# Swapping residues in an antibody Fv against a sterol carrier protein domain

The target is a sterol carrier protein domain-containing protein from Micrococcales.

Target sequence: MRVLDVPAALSARRYSADGRLVLQIRDALGFADGTWELTSDGGVVTVNAADGGSPDLSMDVTDLGSVYLGAVNPVTLASAGRIREHTPGAALAARHMFAVERPAHCLTHF

Starting Fv, with each chain numbered sequentially: VH: QVQLQQPGAELVKPGASVKLSCKASGYIFTHERMHWVKQRPGHGLEWIGEIRPKDGKTNYNEKIQKKATLTADKSSSTAFMQLSSLTSEDSAVYYCARGYMLQAFDVWGAGTTVTVSS VL: DILLTQSPAILSVSPGERVSFSCRASQSVEIFLHWYQQRTNGSPRLLIKYISVLESGIPSRFSGSGSGTDFTLSINSVESEDIANYYCQQSNSRPYTFGSGTKLEIK

Backbone model:
């Protein structure tokens, strides 16, 4: 999956855990480059361009696509060097926020 | 570099109110929640509540008699807690603490000691 | 509310010994379990977040483990500077709660 509009895609889903992550996204084609603050609070999702500070995670847009679908564990990608973890625990936090429940359930808690 | 500054002590009379400050520096104040924690001798640590400085949204510990009102001033990067109708049971150290990512409290102020004396 | 039970109330050990602190939650807190150190007259300091993630600047002799409802903070080789109270805290659900603490003493 290739995400072209990162803030729109991040805003379009619910998250299985509340939290805040700053995601730096790289795209070799230049369309999806950006650094975004993702926040989920009581199921309310906000996404803003980051206004400075260091990102928590950096990844290519294709790896974002895999994480976004809940299909790939961000901790595994960080261990493999595909995702750079700038803040200790950020890959684990992403795993919990992007986790998808079993197919028999809807996202009812977000 | 990230710091939360709190005044060291407040002496107040029973029935009065006090407004405690927590000035943040070294990070973008509106990005993270601010939490307040009470510590009485013999009672451990007790979460009072939190404020989201970006929009002022608060959540309070509903199991505690509500004594606190939380506010934040974005222009001064300062969170405030007003304690009202003070009694001796409100004598405690009050900490502010920054919640980060999944709300571990990664930075704490030095605490303000509130003494309510008759 | 999620009750966090810490045991024992006091640990007394010799320098260089391994020590473990227990925290039990009344219901699952998933990964939202954190550990703090508080020295006499100090403010709490985050040691471990998300069960096992060492906070930046914390010595590697500290570690955390557990899952669901049973959690352990460990110090591999206790040093005199480790004299303090240790608290667990959950951020799984509001109100956020702390354990009652374990005091570490050095013989």
């Amino acid at each position: 999956m290739r995400v072209l509009d990162v803030p729109a895609a991040l805003s379009a889903r619910r998250y299985s855990a509340d939290g805040r992550l700053v995601l730096q996204i790289r795209d070799a084609l230049g369309f999806a480059d950006g650094t975004w603050e993702l926040t989920s609070d009581g199921g309310v999702v906000t996404v803003n361009a980051a206004d400075g500070g260091s990102p928590d995670l950096s990844m290519d847009v294709t790896d974002l696509g895999s994480v976004y679908l809940g299909a790939v564990n961000p901790v595994t990608l960080a261990s493999a060097g595909r995702i750079r973890e700038h803040t200790p625990g950020a890959a684990l936090a992403a795993r919990h926020m992007f986790a998808v429940e079993r197919p028999a359930h809807c996202l009812t808690h977000f | 570099q990230v710091q939360l500054q709190q005044p060291g002590a407040e002496l107040v009379k029973p029935g009065a109110s006090v407004k405690l400050s927590c000035k943040a520096s070294g990070y973008i104040f509106t990005h993270e929640r601010m939490h307040w924690v009470k510590q009485r001798p013999g009672h451990g640590l007790e979460w009072i509540g939190e404020i989201r400085p970006k929009d002022g949204k608060t959540n309070y510990n509903e199991k505690i008699q509500k004594k606190a009102t939380l506010t934040a001033d974005k222009s001064s990067s300062t969170a405030f807690m007003q304690l009202s109708s003070l009694t001796s049971e409100d004598s405690a150290v009050y900490y502010c603490a920054r919640g980060y990512m999944l709300q571990a409290f990664d930075v704490w102020g030095a605490g303000t000691t509130v003494t309510v004396s008759s | 509310d999620i009750l966090l039970t810490q045991s024992p109330a006091i640990l007394s050990v010799s320098p260089g010994e391994r020590v473990s602190f227990s925290c039990r939650a009344s219901q699952s807190v998933e990964i939202f379990l954190h550990w703090y150190q508080q020295r006499t007259n100090g403010s709490p300091r985050l040691l471990i977040k998300y069960i096992s993630v060492l906070e930046s600047g914390i010595p590697s002799r500290f570690s955390g483990s557990g899952s669901g409802t049973d959690f352990t903070l460990s110090i591999n080789s206790v040093e005199s500077e480790d004299i303090a109270n240790y608290y667990c805290q959950q951020s799984n659900s509001r109100p956020y709660t702390f354990g009652s603490g374990t005091k570490l003493e050095i013989k």

All structures and binding effects described here are computed, and none is measured.

## Step 1

Heavy-chain p.Tyr100Lys and p.Leu102Ile together make predicted affinity far lower than the starting design's. In the start, these CDR-H3 residues have different jobs: Tyr100 hydrogen-bonds to target Asp56, while Leu102 rests against target Ala93. The variant cannot be placed reliably, so its contacts are unknown and neither swap can be singled out. The start remains the running best.

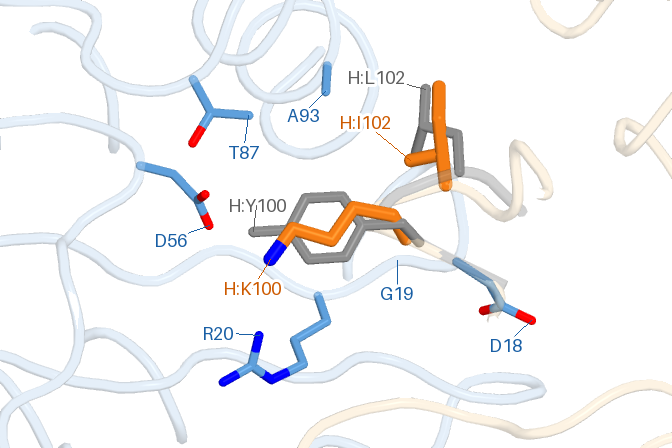
Heavy-chain p.Tyr100Lys and p.Leu102Ile near target Asp56 and Ala93, with old side chains gray, new ones orange and target residues blue. Here and below, any dashes link polar atoms that lie close in one sampled model; a bond that most other predictions lack is treated as absent in the text.

## Step 2

With heavy-chain p.Glu32Leu and p.Tyr100Leu, the design comes out far behind in the prediction. Glu32, in CDR-H1, forms a salt bridge with target Arg20. Leucine side chains can supply neither that charge nor Tyr100's hydrogen bond, which may explain the loss, though the new pose is uncertain. Both swaps are dropped.

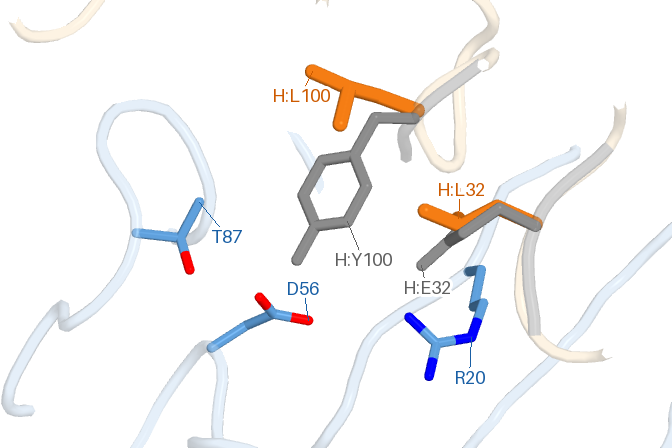
Heavy-chain p.Glu32Leu and p.Tyr100Leu, overlaid on the earlier pose, near target Arg20 and Asp56.

## Step 3

Heavy-chain p.Arg33Lys with p.Met101Phe is strongly disfavored by the calculation. Arg33 pairs with target Asp41, and Met101 nestles against target Leu21, Thr87 and Ala90. Lysine keeps the positive charge, but a rigid ring may not fit where flexible methionine does. No dependable pose emerges to test that idea, and the start stands.

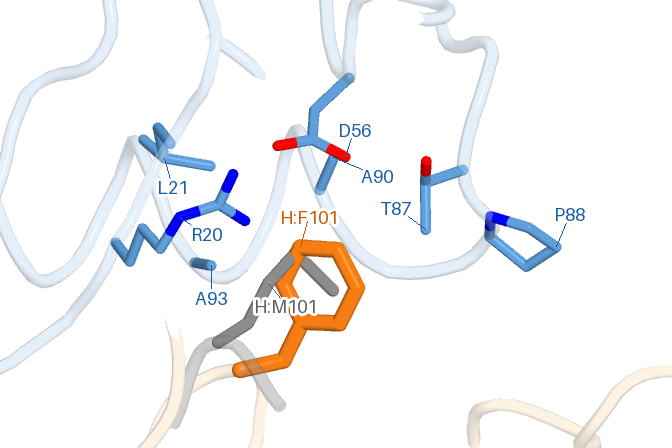
Heavy-chain p.Met101Phe among target Leu21, Thr87 and Ala90.

## Step 4

After heavy-chain p.His31Asn and p.Glu32Asp, the modelled interaction gets stronger. Both positions face target Arg20. Asn31 still lies against it and keeps the backbone hydrogen bond, but loses histidine's other hydrogen bond. Asp32 keeps the salt bridge without glutamate's packing. These losses do not explain a gain, although the shorter acid might position its charge better. Both swaps enter the running best.

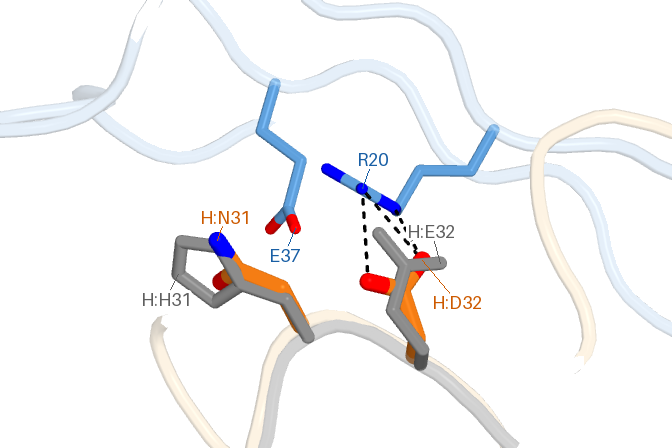
Heavy-chain p.His31Asn and p.Glu32Asp beside target Arg20 and Glu37.

## Step 5

Light-chain p.Phe32His and p.Val53His leave the design much less likely to bind, by the model. In the running best, Phe32 leans on target His96, and Val53 covers target Pro88 and Gly89. Histidine is more polar than either and may suit this packing poorly, but the variant's contacts are unresolved. Neither swap is kept.

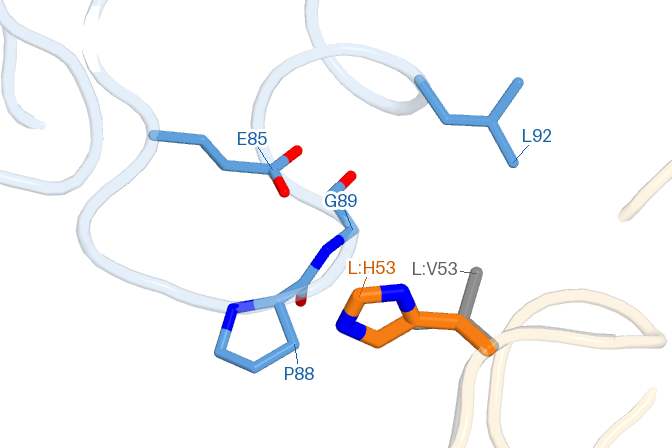
Light-chain p.Val53His, overlaid on the earlier pose, near target Pro88 and Gly89.

## Step 6

Combining heavy-chain p.Tyr100Asn with light-chain p.Arg94Gly lowers predicted affinity sharply. Tyr100 currently touches target Thr87 as well as Asp56, and Arg94, in CDR-L3, forms a salt bridge with target Asp41. Glycine removes that charge and may loosen the loop. With two swaps and no trustworthy pose, the cause stays open, and the running best is unchanged.

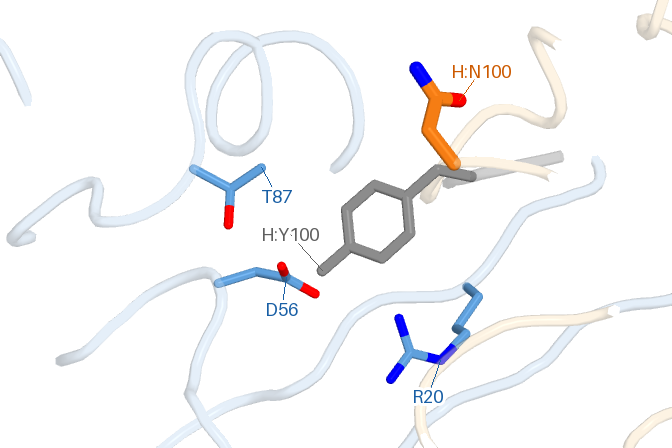
Heavy-chain p.Tyr100Asn near target Asp56 and Thr87.

## Step 7

Heavy-chain p.Arg52Leu and light-chain p.Tyr50Asp make the modelled interaction much weaker. Arg52, in CDR-H2, is another partner of target Asp41, while Tyr50, in CDR-L2, lies over target Gly89. The swaps remove a complementary charge and a broad ring suited to covering glycine's exposed backbone. Either could matter, but the variant finds no convincing position and is set aside.

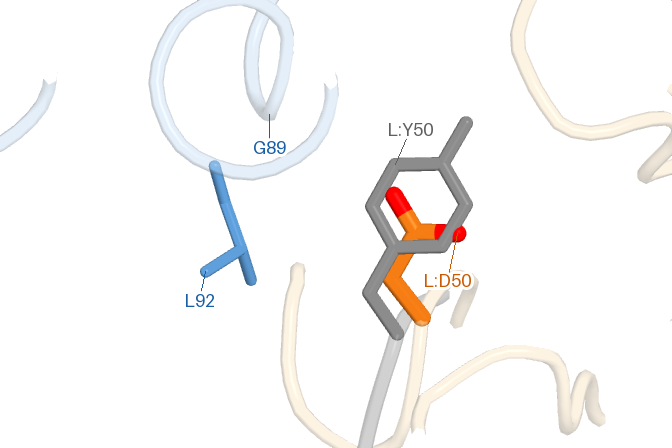
Light-chain p.Tyr50Asp beside target Gly89 and Leu92.

## Step 8

Heavy-chain p.Asn31His, a reversion, joins light-chain p.Glu30Arg, and the pair comes out ahead in the prediction. His31 regains its extra hydrogen bond to target Arg20. In CDR-L1, Glu30's contacts with target His96 give way to a hydrogen bond from Arg30 to the backbone of target Ser16, a good match for a long donor side chain. Light-chain Phe32 also gains contact with target Ala17. Either swap could drive the gain. Both carry forward, alongside heavy-chain Asp32.

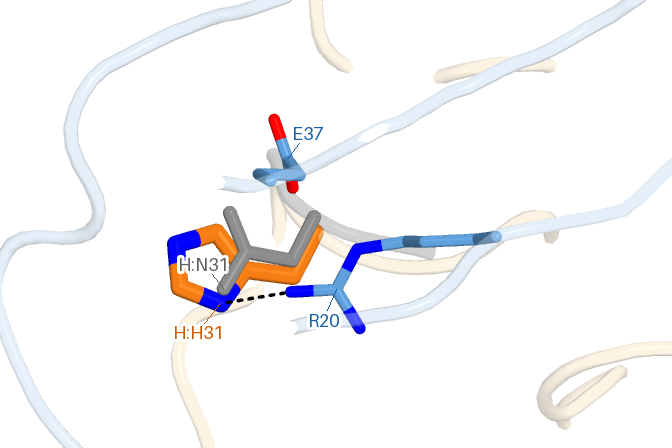
Heavy-chain p.Asn31His beside target Arg20 and Glu37.

## Step 9

Heavy-chain p.Asp32Tyr plus p.Met101Tyr is heavily disfavored by the calculation. Asp32 holds the salt bridge to target Arg20, and Met101 supplements its packing with a backbone-to-backbone hydrogen bond to that same arginine. Lost charge and added bulk are plausible causes, though the variant's placement is unreliable. Both swaps are discarded.

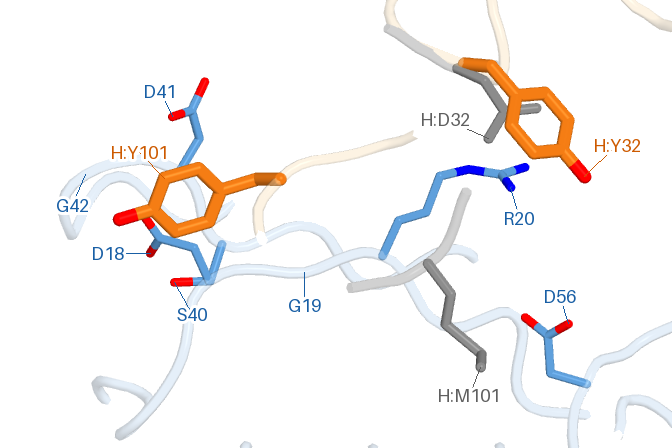
Heavy-chain p.Asp32Tyr and p.Met101Tyr, overlaid on the earlier pose, near target Arg20, Asp41 and Asp56.

## Step 10

With light-chain p.Val53Trp alone, predicted affinity is far lower. Valine sits against the target loop at Pro88 and Gly89, whereas the tryptophan variant has no well-defined pose. This time one swap is responsible, probably because the large indole cannot fit so close to the loop. Valine stays.

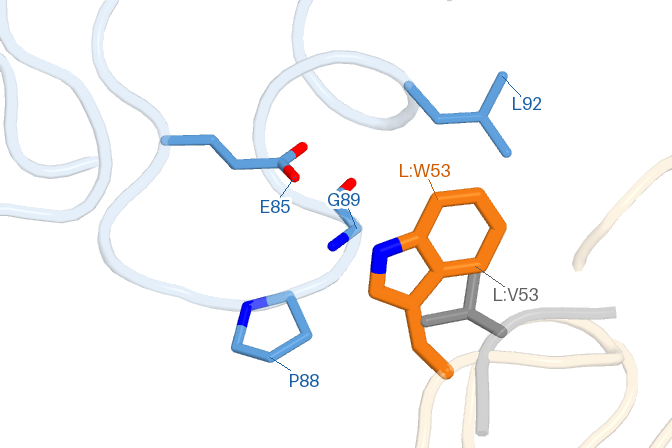
Light-chain p.Val53Trp near target Pro88, Gly89 and Leu92.

## Step 11

Heavy-chain p.Leu102Ser and light-chain p.Phe32Leu make the design far less likely to bind, by the model. Leu102 meets target Ala93 and Met97 on a helix, and Phe32 touches target Ala17. Small, polar serine would cover that nonpolar helix face poorly, but the new contacts are uncertain and this step cannot separate the swaps. The running best holds.

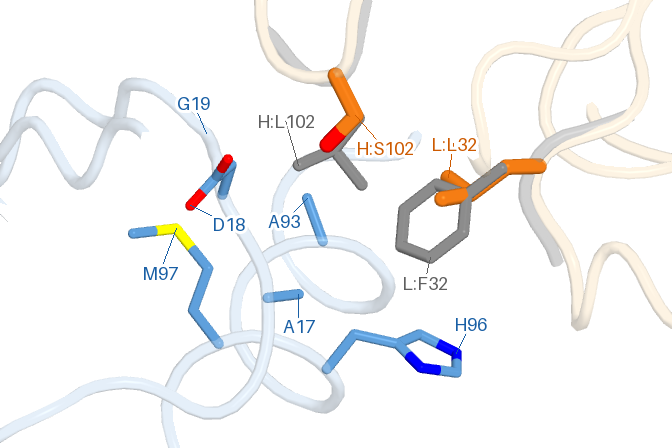
Heavy-chain p.Leu102Ser and light-chain p.Phe32Leu near target Ala17, Ala93, His96 and Met97.

## Step 12

Light-chain p.Ile31Val makes the modelled interaction weaker. Both side chains reach from CDR-L1 to target Leu92 and His96, so no lost partner explains the result. Valine has one carbon fewer and presumably fills the space less well. Isoleucine is retained.

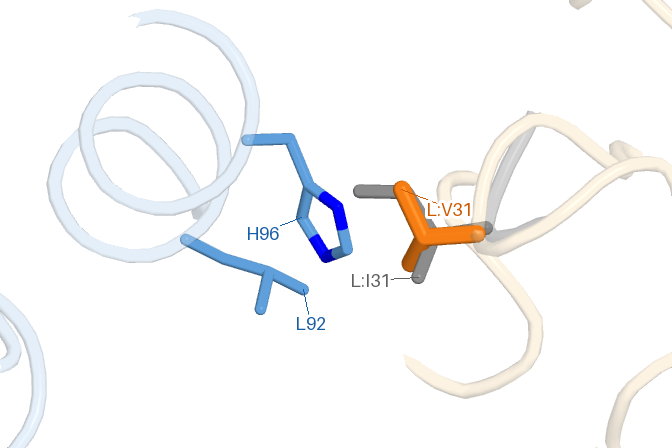
Light-chain p.Ile31Val beside target Leu92 and His96.

## Step 13

Light-chain p.Val53Leu comes out behind in the prediction. Leucine loses valine's contact with target Pro88 and only grazes Gly89. Light-chain Tyr50 also loses that glycine, although heavy-chain Met101 picks it up. Since leucine is nonpolar too, the site appears to prefer valine's compact shape, and valine remains.

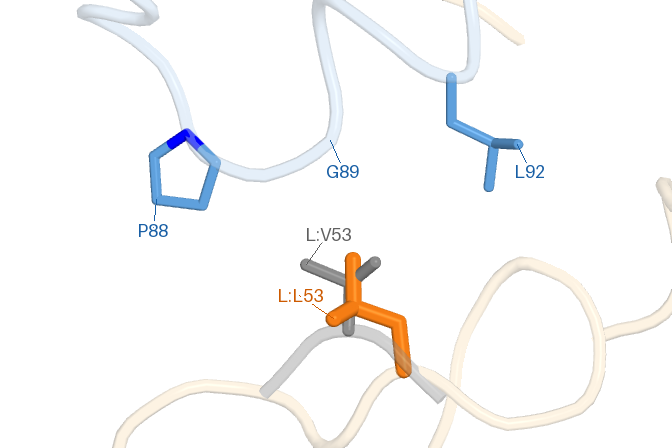
Light-chain p.Val53Leu near target Pro88, Gly89 and Leu92.

## Step 14

Light-chain p.Phe32Leu, now by itself, is favored by the calculation. The side chain shifts its contact from target Ala17 to His96, and heavy-chain Leu102 and light-chain Arg30 also close in on that histidine. Heavy-chain Met101 gains contact with target Asp56. The smaller residue may let both chains settle more snugly, and it joins the running best. This also points to heavy-chain p.Leu102Ser as the damaging swap in step 11.

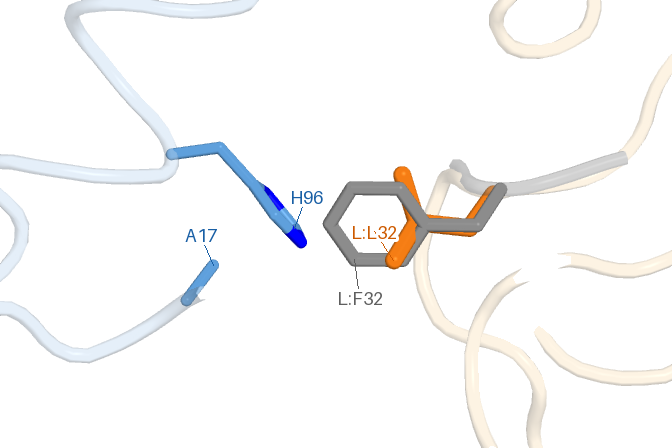
Light-chain p.Phe32Leu with target Ala17 and His96.

## Step 15

Under heavy-chain p.Leu102Val and light-chain p.Arg30His, predicted affinity falls steeply. Val102 keeps target Ala93 and Met97 but loses His96. His30 still touches target His96 but lacks the hydrogen bond to target Ser16's backbone. Both replacements are shorter, suggesting that reach matters at one or both positions. Neither is adopted.

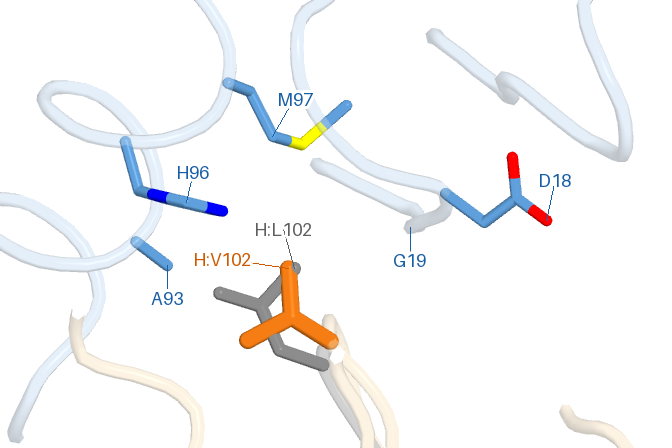
Heavy-chain p.Leu102Val near target Ala93, His96 and Met97.

## Step 16

With heavy-chain p.Arg33Trp and p.Tyr100Glu, predicted affinity is higher. Arg33's salt bridge to target Asp41 becomes a glancing touch from Trp33. Glu100 gives up the hydrogen bond to target Asp56 and has no consistent partner. Elsewhere, heavy-chain Met101 gains target Ala93 and light-chain Tyr50 gains target Leu92. That added packing may outweigh the lost polar bonds, since the swapped residues' own contacts do not explain the gain. Both swaps are kept.

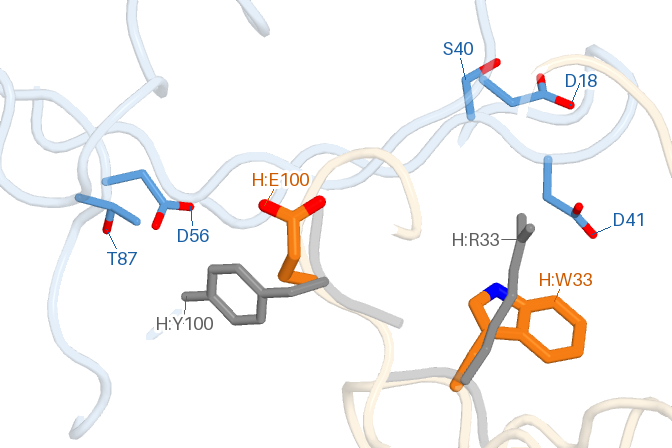
Heavy-chain p.Arg33Trp and p.Tyr100Glu near target Asp41 and Asp56.

## The final design

The step 16 design is the overall best, far ahead of the start in the prediction. It carries heavy-chain p.Glu32Asp, p.Arg33Trp and p.Tyr100Glu, with light-chain p.Glu30Arg and p.Phe32Leu.

Final sequence: VH: QVQLQQPGAELVKPGASVKLSCKASGYIFTHDWMHWVKQRPGHGLEWIGEIRPKDGKTNYNEKIQKKATLTADKSSSTAFMQLSSLTSEDSAVYYCARGEMLQAFDVWGAGTTVTVSS VL: DILLTQSPAILSVSPGERVSFSCRASQSVRILLHWYQQRTNGSPRLLIKYISVLESGIPSRFSGSGSGTDFTLSINSVESEDIANYYCQQSNSRPYTFGSGTKLEIK

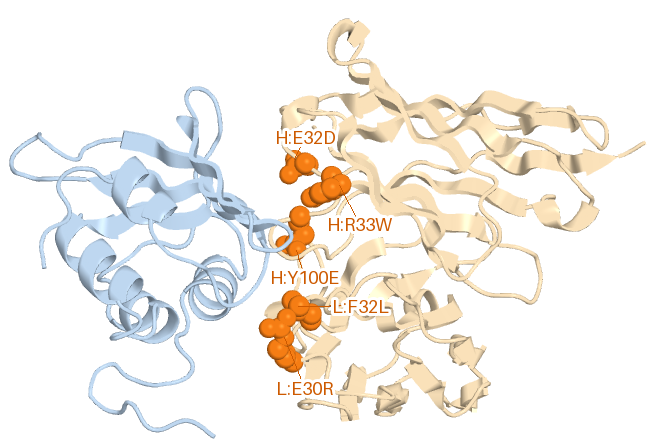
The final complex, with the target pale blue, the binder pale orange and side chains that differ from the start as orange spheres.

## What this target wants

The predictions favor closely fitted nonpolar side chains along the target's loop and helix from Thr87 to Met97. Heavy-chain Met101 and Leu102 and light-chain Ile31, Tyr50 and Val53 cover this stretch. Single swaps give the firmest evidence, all in the light chain: isoleucine over valine at 31, leucine over phenylalanine at 32, and compact valine at 53.

Around that patch, the favored design offers complementary polar groups. Heavy-chain His31 and acidic Asp32 engage target Arg20, while basic heavy-chain Arg52 and Lys57 and light-chain Arg94 pair with target Asp41. Light-chain Arg30 and Lys49 hydrogen-bond to the target backbone at Ser16 and Pro88, respectively. The original polar bonds from heavy-chain 33 and 100 appear dispensable, at least with tryptophan and glutamate there together.

The calculation disfavors larger residues at light-chain 53. Paired swaps suggest also avoiding shorter or polar residues at heavy-chain 102 and, less certainly, aromatic rings at heavy-chain 101 or loss of charge at heavy-chain 32, heavy-chain 52 or light-chain 94.